Engineer: The target is a bacterial DUF5615 domain-containing protein. The site spans a helical face, a neighbouring strand and the chain's C-terminal end.

Target: MTIALYMDEQVPKPITTGLRQRGVDVLTVQEDNHTGVLDPILLDRATELGRVIFSQDDDFLTEAHRRQAEGINFAGVIYTHQRNVSIGDCVRDLEVIAKASNPEDCANCVYYLPL

Starting minibinder: SDAYEELKRYLKGREFESEEELAAGARKWLNENATLEERIEVFKRAMREMGSRNLSHLILAKFLKSQ

Co-folded model of the target and the binder:
């Protein structure tokens, strides 16, 4: 079984395109008409959609860690610092996570790229 | 055809000077010797055998060397 992704607004488009070409189910914040929405609301939205959010924004880490500490369920976060991983490496690592994982593997978890 | 066992054999057959070198070695081996489908299956099998949701080259490599 695979997981579906929710791509934060600032994620470079080539990552989204590359993942789709590789058969990963992705939805962007822009396509969902949620641009400019606050990070906790986006995390709720991703959870509502049953999608794991991918972001390069530290604010998602802060919110995810808060939810873990308070026992608030969320579908999961995949994070990388923008300078730590090339676009190609992001696409490869995100494809591995998406195809190796079930939703229950990612729930209430934070994954860091590079893997 | 069994990238999991081949990677394990490779990692157990040499010494690594640091955890960074170990993780990089596992990533490099997979990049050079496994298809993407094989890499996915290596991670899936390791997570299942560990009983863990941890997914990184370091954790994979440490688990395989401990086998």
């Amino acid at each position: 079984m695979t997981i579906a992704l929710y791509m934060d607004e600032q994620v470079p488009k080539p990552i989204t395109t590359g993942l789709r070409q590789r058969g990963v189910d992705v939805l962007t914040v822009q396509e969902d008409n949620h641009t400019g929405v606050l990070d906790p609301i986006l995390l709720d939205r991703a959870t509502e959609l049953g999608r794991v959010i991918f972001s390069q924004d530290d604010d998602f880490l802060t919110e995810a860690h808060r939810r873990q500490a308070e026992g608030i369920n969320f579908a999961g976060v995949i994070y990388t610092h923008q300078r730590n991983v090339s676009i190609g490496d992001c696409v490869r690592d995100l494809e591995v996570i998406a195809k190796a994982s079930n939703p229950e593997d990612c729930a209430n978890c934070v994954y860091y790229l590079p893997l | 055809s069994d990238a999991y066992e081949e990677l394990k054999r490779y990692l157990k057959g040499r010494e690594f000077e640091s955890e960074e070198e170990l993780a990089a070695g596992a990533r490099k081996w997979l990049n050079e010797n496994a298809t993407l489908e094989e890499r996915i299956e290596v991670f899936k099998r390791a997570m299942r055998e560990m009983g863990s949701r941890n997914l990184s080259h370091l954790i994979l490599a440490k688990f395989l060397k401990s086998q």

Analyst: All structures and binding outcomes here come from computation, not measurement. The binder has 67 residues, so higher numbers always belong to the target. Binder helix 3 lays L36, R39, I40, F43 and K44 along target E95, V96, K99 and A100. R27 pairs with D93, loop residues R53 and L55 reach Y111, and H57 meets L115. Each mutant builds on the best so far, the working design, and only improvements are kept.

Engineer: In the loop, R53 hydrogen-bonds to E104, A107 and Y111, and L55 rests on I97, Y111 and L115. Does R53F with L55H disrupt association?

Analyst: Yes, predicted association is weakened. No reliable pose emerges, so blaming the lost arginine bonds is only an inference.

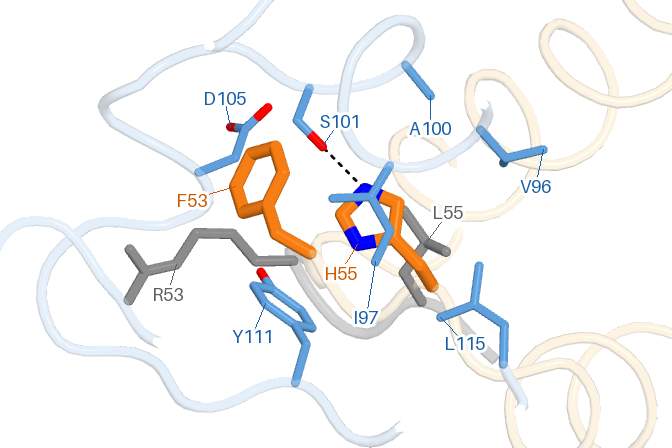
R53F and L55H near target I97, D105 and Y111, with old side chains gray, new ones orange and target residues blue. These views use one predicted model apiece and draw its polar contacts as dashes; the text follows the consensus of the predictions, so the two can differ.

Engineer: I40 sits against V96, K99 and A100, while H57, in helix 4, bonds to L115's backbone. Is I40E with H57D an upgrade?

Analyst: No, it's a large predicted downgrade, with no dependable pose. Acids may suit neither that nonpolar patch nor the target's terminal carboxylate.

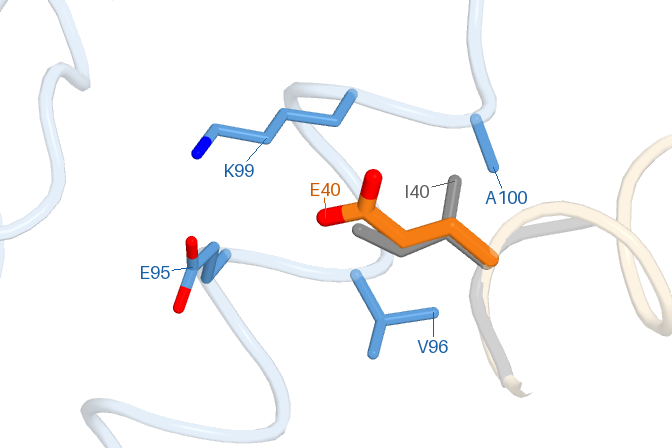
I40E, overlaid on the earlier pose, near target V96, K99 and A100.

Engineer: L36 touches E95, beside I40's patch. If we make L36Y and I40A, do we lose affinity?

Analyst: Yes, predicted affinity falls sharply, and placement is uncertain. Alanine may leave the patch uncovered, or tyrosine may crowd it.

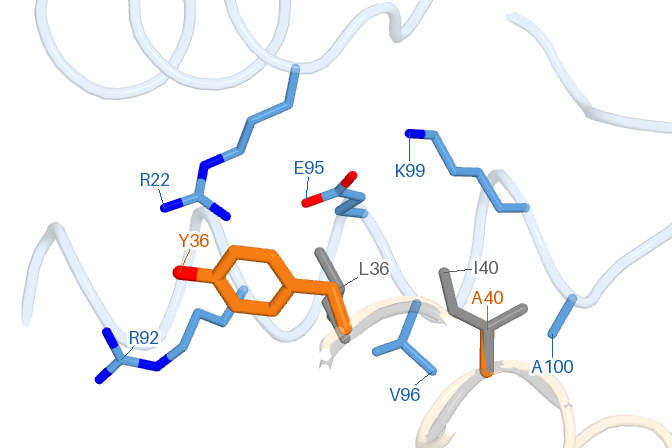
L36Y and I40A, overlaid on the earlier pose, near target E95, V96 and K99.

Engineer: R53 also leans on D105, and L55 on Y111. Does R53N with L55K disrupt association?

Analyst: No, predicted association is strongly promoted, and this becomes the working design. The binder shifts, both residues touch C109, and their backbones bond to V110, K55's also to Y112. Pairing with the target's strand plausibly outweighs losing R27's salt bridge and H57's hydrogen bonds.

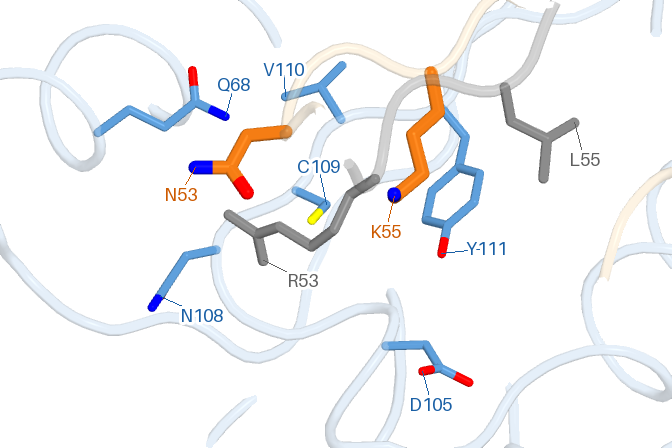
R53N and L55K near target C109, V110 and Y111, with the old binder overlaid on the new pose.

Engineer: In helix 3, L36 touches E95, R39 touches R92, F43 covers V96, I97, Y111 and L115, and R48 pairs with D105. Are L36A, R39K, F43G and R48Y an upgrade?

Analyst: No, they're a steep modelled downgrade. In a different pose, A36 and K39 meet D105, G43 only grazes the target and Y48 loses contact. Glycine probably removes packing and loosens the helix, though its effect isn't isolated.

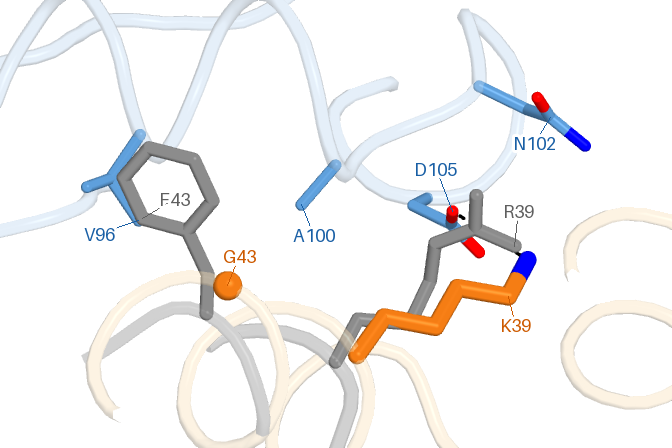
F43G and R39K near target V96, A100 and D105, with the old binder overlaid on the new pose.

Engineer: K55 bonds to the strand, and H57 rests on L115. With K55I and H57I, do we lose affinity?

Analyst: Yes, computed affinity falls. The pose shifts and I57 gains a backbone bond to L115, but I55 loses its strand bonds, perhaps the greater cost.

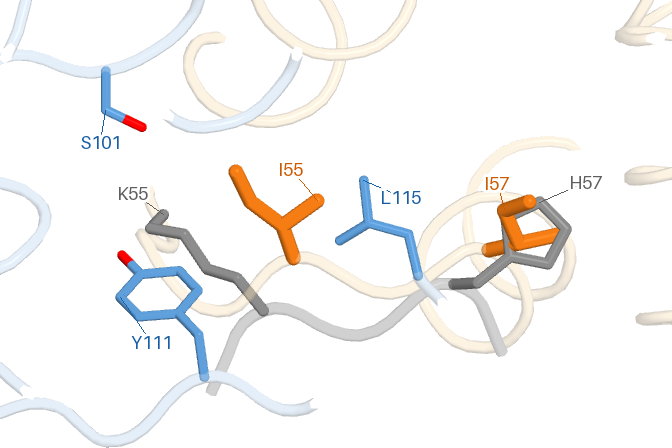
K55I and H57I near target Y111 and L115, with the old binder overlaid on the new pose.

Engineer: L36 touches only E95, and H57 only L115. Does L36M with H57Y disrupt association?

Analyst: No, modelled association is promoted, and both changes join the working design. M36 spans R92, E95 and V96, Y57 bonds to L115 backbone to backbone, and the shifted pose pairs R27 with D89 and D93. Methionine's flexible reach likely suits this helical surface.

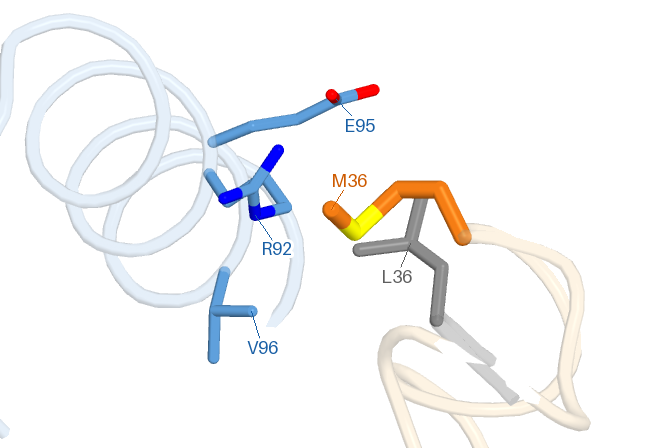
L36M near target R92, E95 and V96.

Engineer: Neither A23, in helix 2, nor E49, in helix 3, makes lasting contact. Is A23R with E49K an upgrade?

Analyst: No, it's a predicted downgrade. R23 bonds to the backbones of P114 and L115, while K49 stays free. These contacts don't explain the loss.

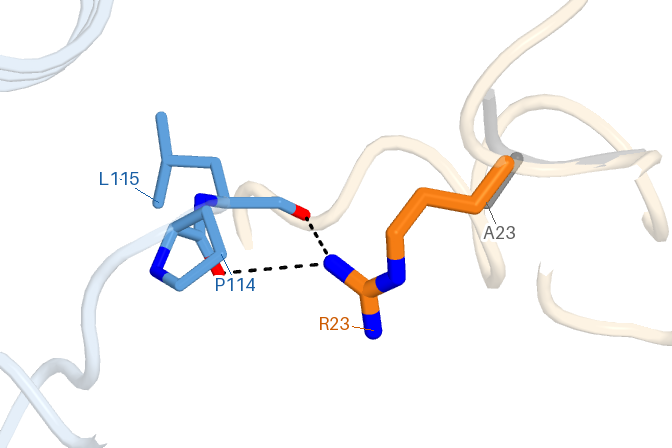
A23R near target P114 and L115.

Engineer: R27 bridges D89 and D93, N31 bonds to R92, K44 touches A100, and K55 now meets A100 and S101. If we make R27N, N31E, K44V and K55Y, do we lose affinity?

Analyst: Yes, expected affinity drops greatly. The binder shifts, bringing N27 and E31 to target M1, while V44 skims V96 and Y55's backbone bonds to K99. Removing positive charge opposite the aspartates probably contributes.

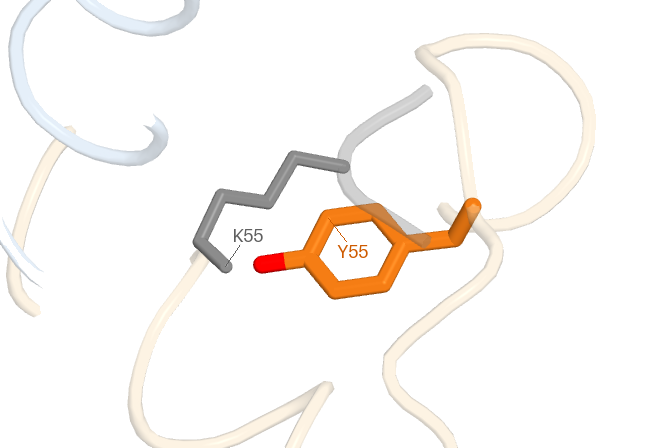
K55Y, with the old binder overlaid on the new pose and no target residue near enough to draw.

Engineer: M36 spans R92, E95 and V96, R39 touches V96, S56 brushes L115, and Y57 bonds to it. Are M36I, R39A, S56D and Y57F an upgrade?

Analyst: No, they're a major computed downgrade. D56 and F57 preserve the L115 contacts, but I36 reaches only E95, A39 disengages and R27 loses its D89 bridge. Thinner coverage of the target helix seems responsible.

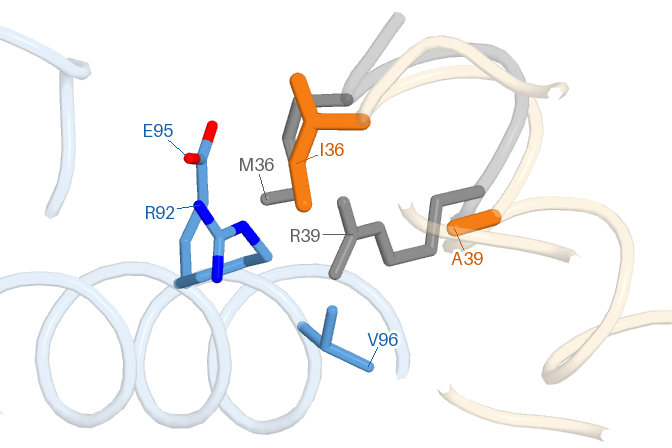
M36I and R39A near target R92, E95 and V96.

Engineer: Binder E15 lies in a loop without stable contact, while M36 covers R92, E95 and V96. Does E15P with M36L disrupt association?

Analyst: Yes, predicted association is severely disrupted. L36 keeps only E95, the pose moves, and R27 loses both salt bridges. Leucine's shorter reach may matter, and P15, though off the interface, could strain the binder.

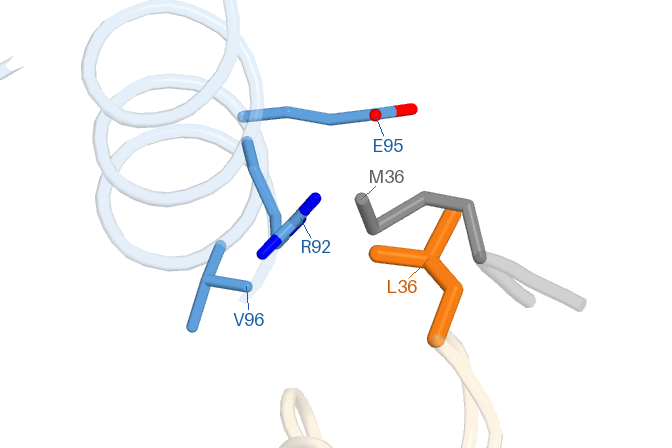
M36L near target R92, E95 and V96.

Engineer: Beside M36's patch, I40 now touches K99 and A100. With M36I and I40L, do we lose affinity?

Analyst: Yes, modelled affinity falls. I36 retains only E95, and L40 trades A100 for V96. Both remain hydrophobic, which suggests that shape matters too.

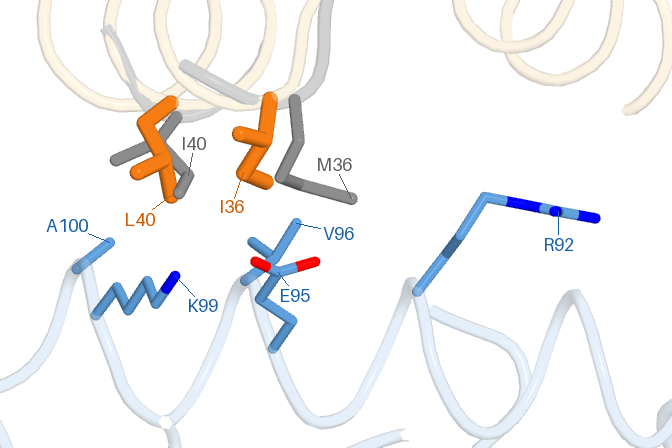
I40L and M36I near target E95, V96, K99 and A100.

Engineer: R27 pairs with D89 and D93, and R39 touches V96 near the like-charged R92. Does R27K with R39Q disrupt association?

Analyst: Yes, computed association weakens. Q39 keeps V96 without the repulsion, but K27 bridges only D93. Arginine's broad charged head probably serves two acids better.

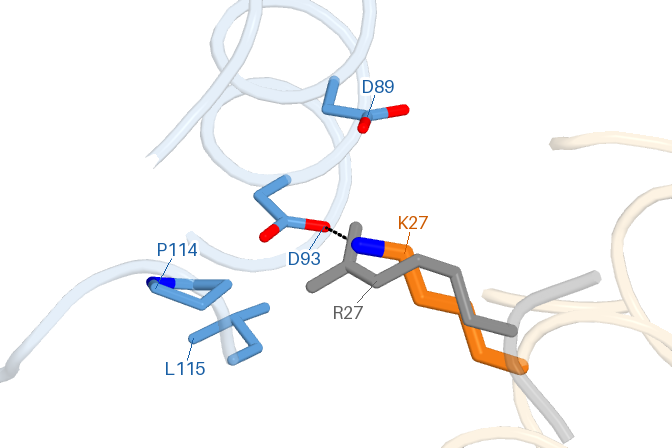
R27K near target D89 and D93.

Engineer: R39 and I40 cover V96, K99 and A100, while S56 and Y57 adjoin L115. Are R39D, I40Y, S56Y and Y57R an upgrade?

Analyst: No, they're a large predicted downgrade. Without a trustworthy pose the cause is unclear, although crowding at position 40 is plausible.

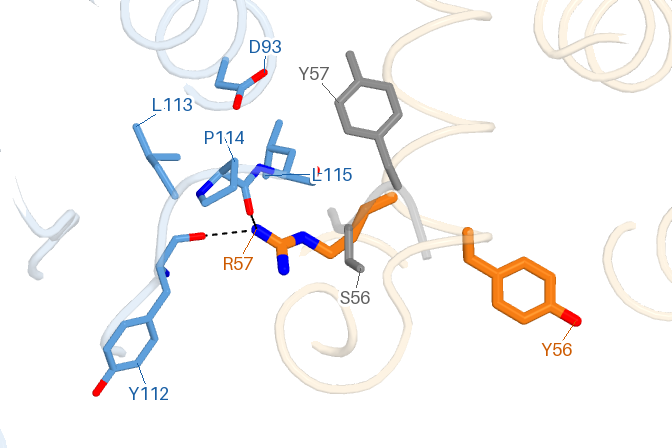
Y57R and S56Y near target Y112, P114 and L115.

Engineer: N31 bonds to R92, whereas A23, M47 in helix 3 and I59 in helix 4 have no steady partner. If we make A23R, N31D, M47K and I59D, do we lose affinity?

Analyst: No, we gain predicted affinity, and all four enter the working design. K47 pairs with D105 and bonds to A100's backbone. R23 grazes P114 and L115, while D31 and D59 stay free. In the loop, N53 gains bonds to S101 and Y111, and K55 returns to C109. K47's charge pairing is a plausible contributor, but this mutant doesn't isolate it.

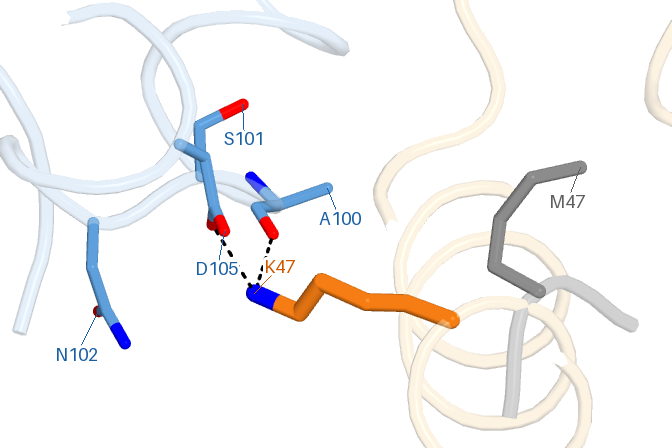
M47K near target A100 and D105.

Engineer: R27 holds D89 and D93, I40 and K44 touch A100, and K47 holds D105. Do R27V, I40E, K44L and K47Q disrupt association?

Analyst: Yes, modelled association is badly disrupted, leaving no reliable pose. Removing three positive charges and adding an acid likely suits this acidic site poorly.

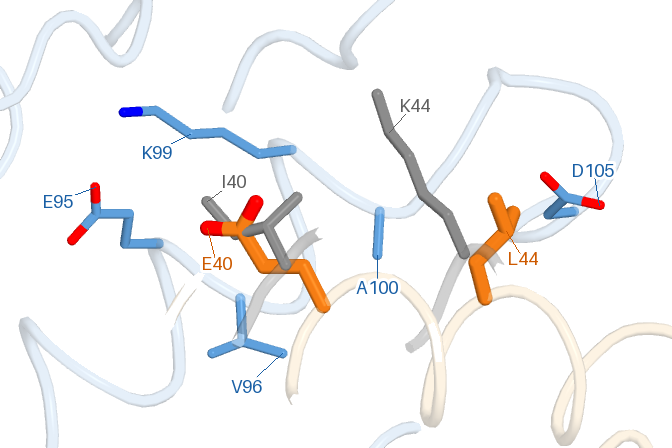
I40E and K44L near target V96, K99, A100 and D105.

Engineer: I40 rests on K99 and A100, and K55 on C109 and Y111. Is I40L with K55I an upgrade?

Analyst: No, it's a computed downgrade. L40 again swaps A100 for V96, I55 turns to V96, A100 and L115, and N53 loses both hydrogen bonds. A hydrophobic residue at 55 may draw the loop off the strand.

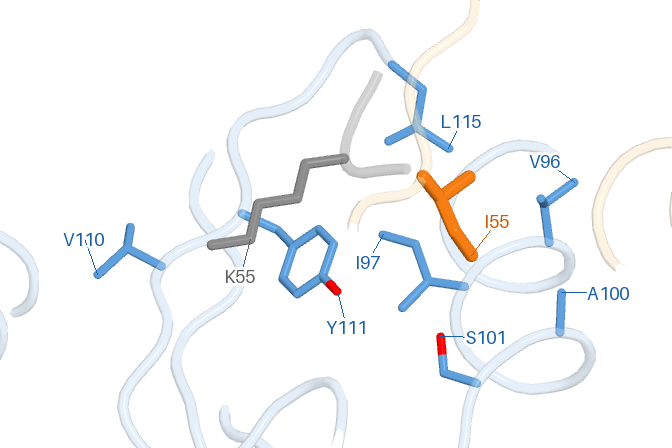
K55I near target V96, A100, Y111 and L115.

Engineer: M36 lies across R92, E95 and V96, and N53 bonds to S101 and Y111. With M36H and N53W, do we lose affinity?

Analyst: Yes, predicted affinity falls. H36 bonds to E95 but reaches nothing else. W53 covers I97, A100, D105 and Y111, yet the S101 bond and K55's C109 contact disappear. Added bulk apparently doesn't repay those losses.

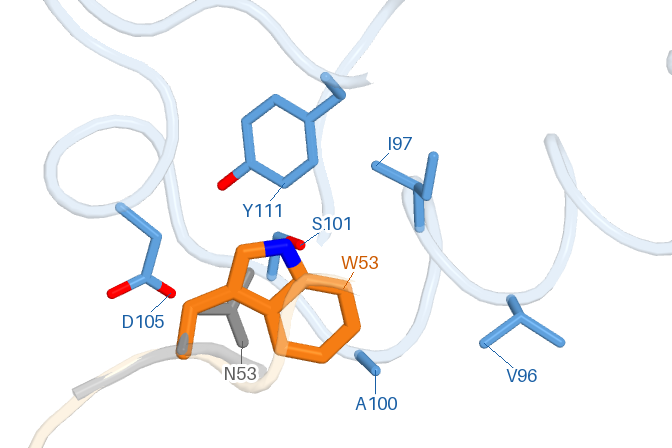
N53W near target I97, A100, D105 and Y111.

Engineer: From those same M36 and N53 contacts, does M36L with N53R disrupt association?

Analyst: Yes, predicted association is weakened. L36 keeps only E95, R53 finds no lasting partner, and the bridges from R27 to D89 and K47 to D105 vanish. M36 and N53 may help seat those charged residues.

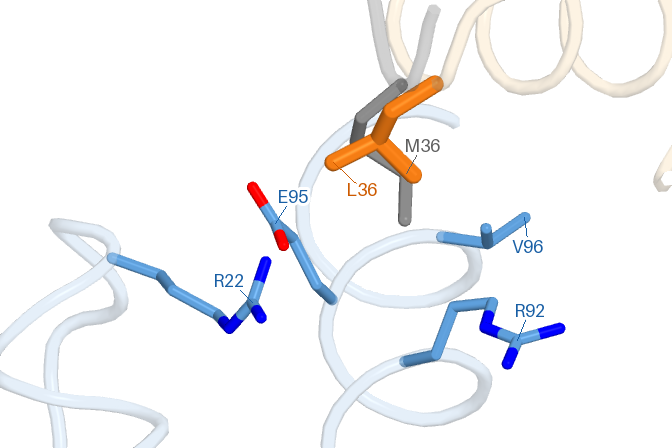
M36L near target R92, E95 and V96.

Engineer: Which design comes out best overall?

Analyst: The one carrying A23R, N31D, L36M, M47K, R53N, L55K, H57Y and I59D. It is predicted to bind far better than the start, with a confidently modelled interface.

Final sequence: SDAYEELKRYLKGREFESEEELRAGARKWLDENATMEERIEVFKRAKREMGSNNKSYLDLAKFLKSQ

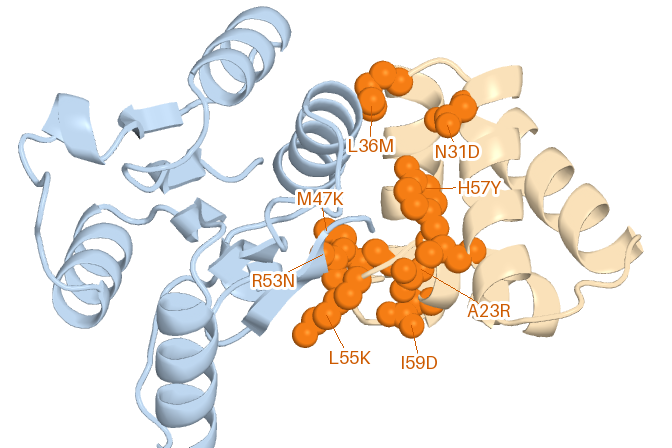
The final complex, with the target pale blue, the binder pale orange and side chains that differ from the start as orange spheres.

Engineer: What does this target want from a binder?

Analyst: The predictions favor a nonpolar centre flanked by positive charges. Flexible M36, branched I40 and aromatic F43 cover the target helix around V96 and A100, helped by R39 and K44. On one side, arginine at 27 spans D89 and D93, and on the other, lysine at 47 meets D105. The loop does best with small, polar N53 and long, charged K55 against the strand, while Y57 holds L115 through packing and a backbone bond.

Because changes always come in groups, these single-position preferences are inferences. The predictions argue against branched or ring side chains at 36, replacing I40, glycine at 43, isoleucine or aromatics at 55, and stripping positive charge from opposite the target's aspartates.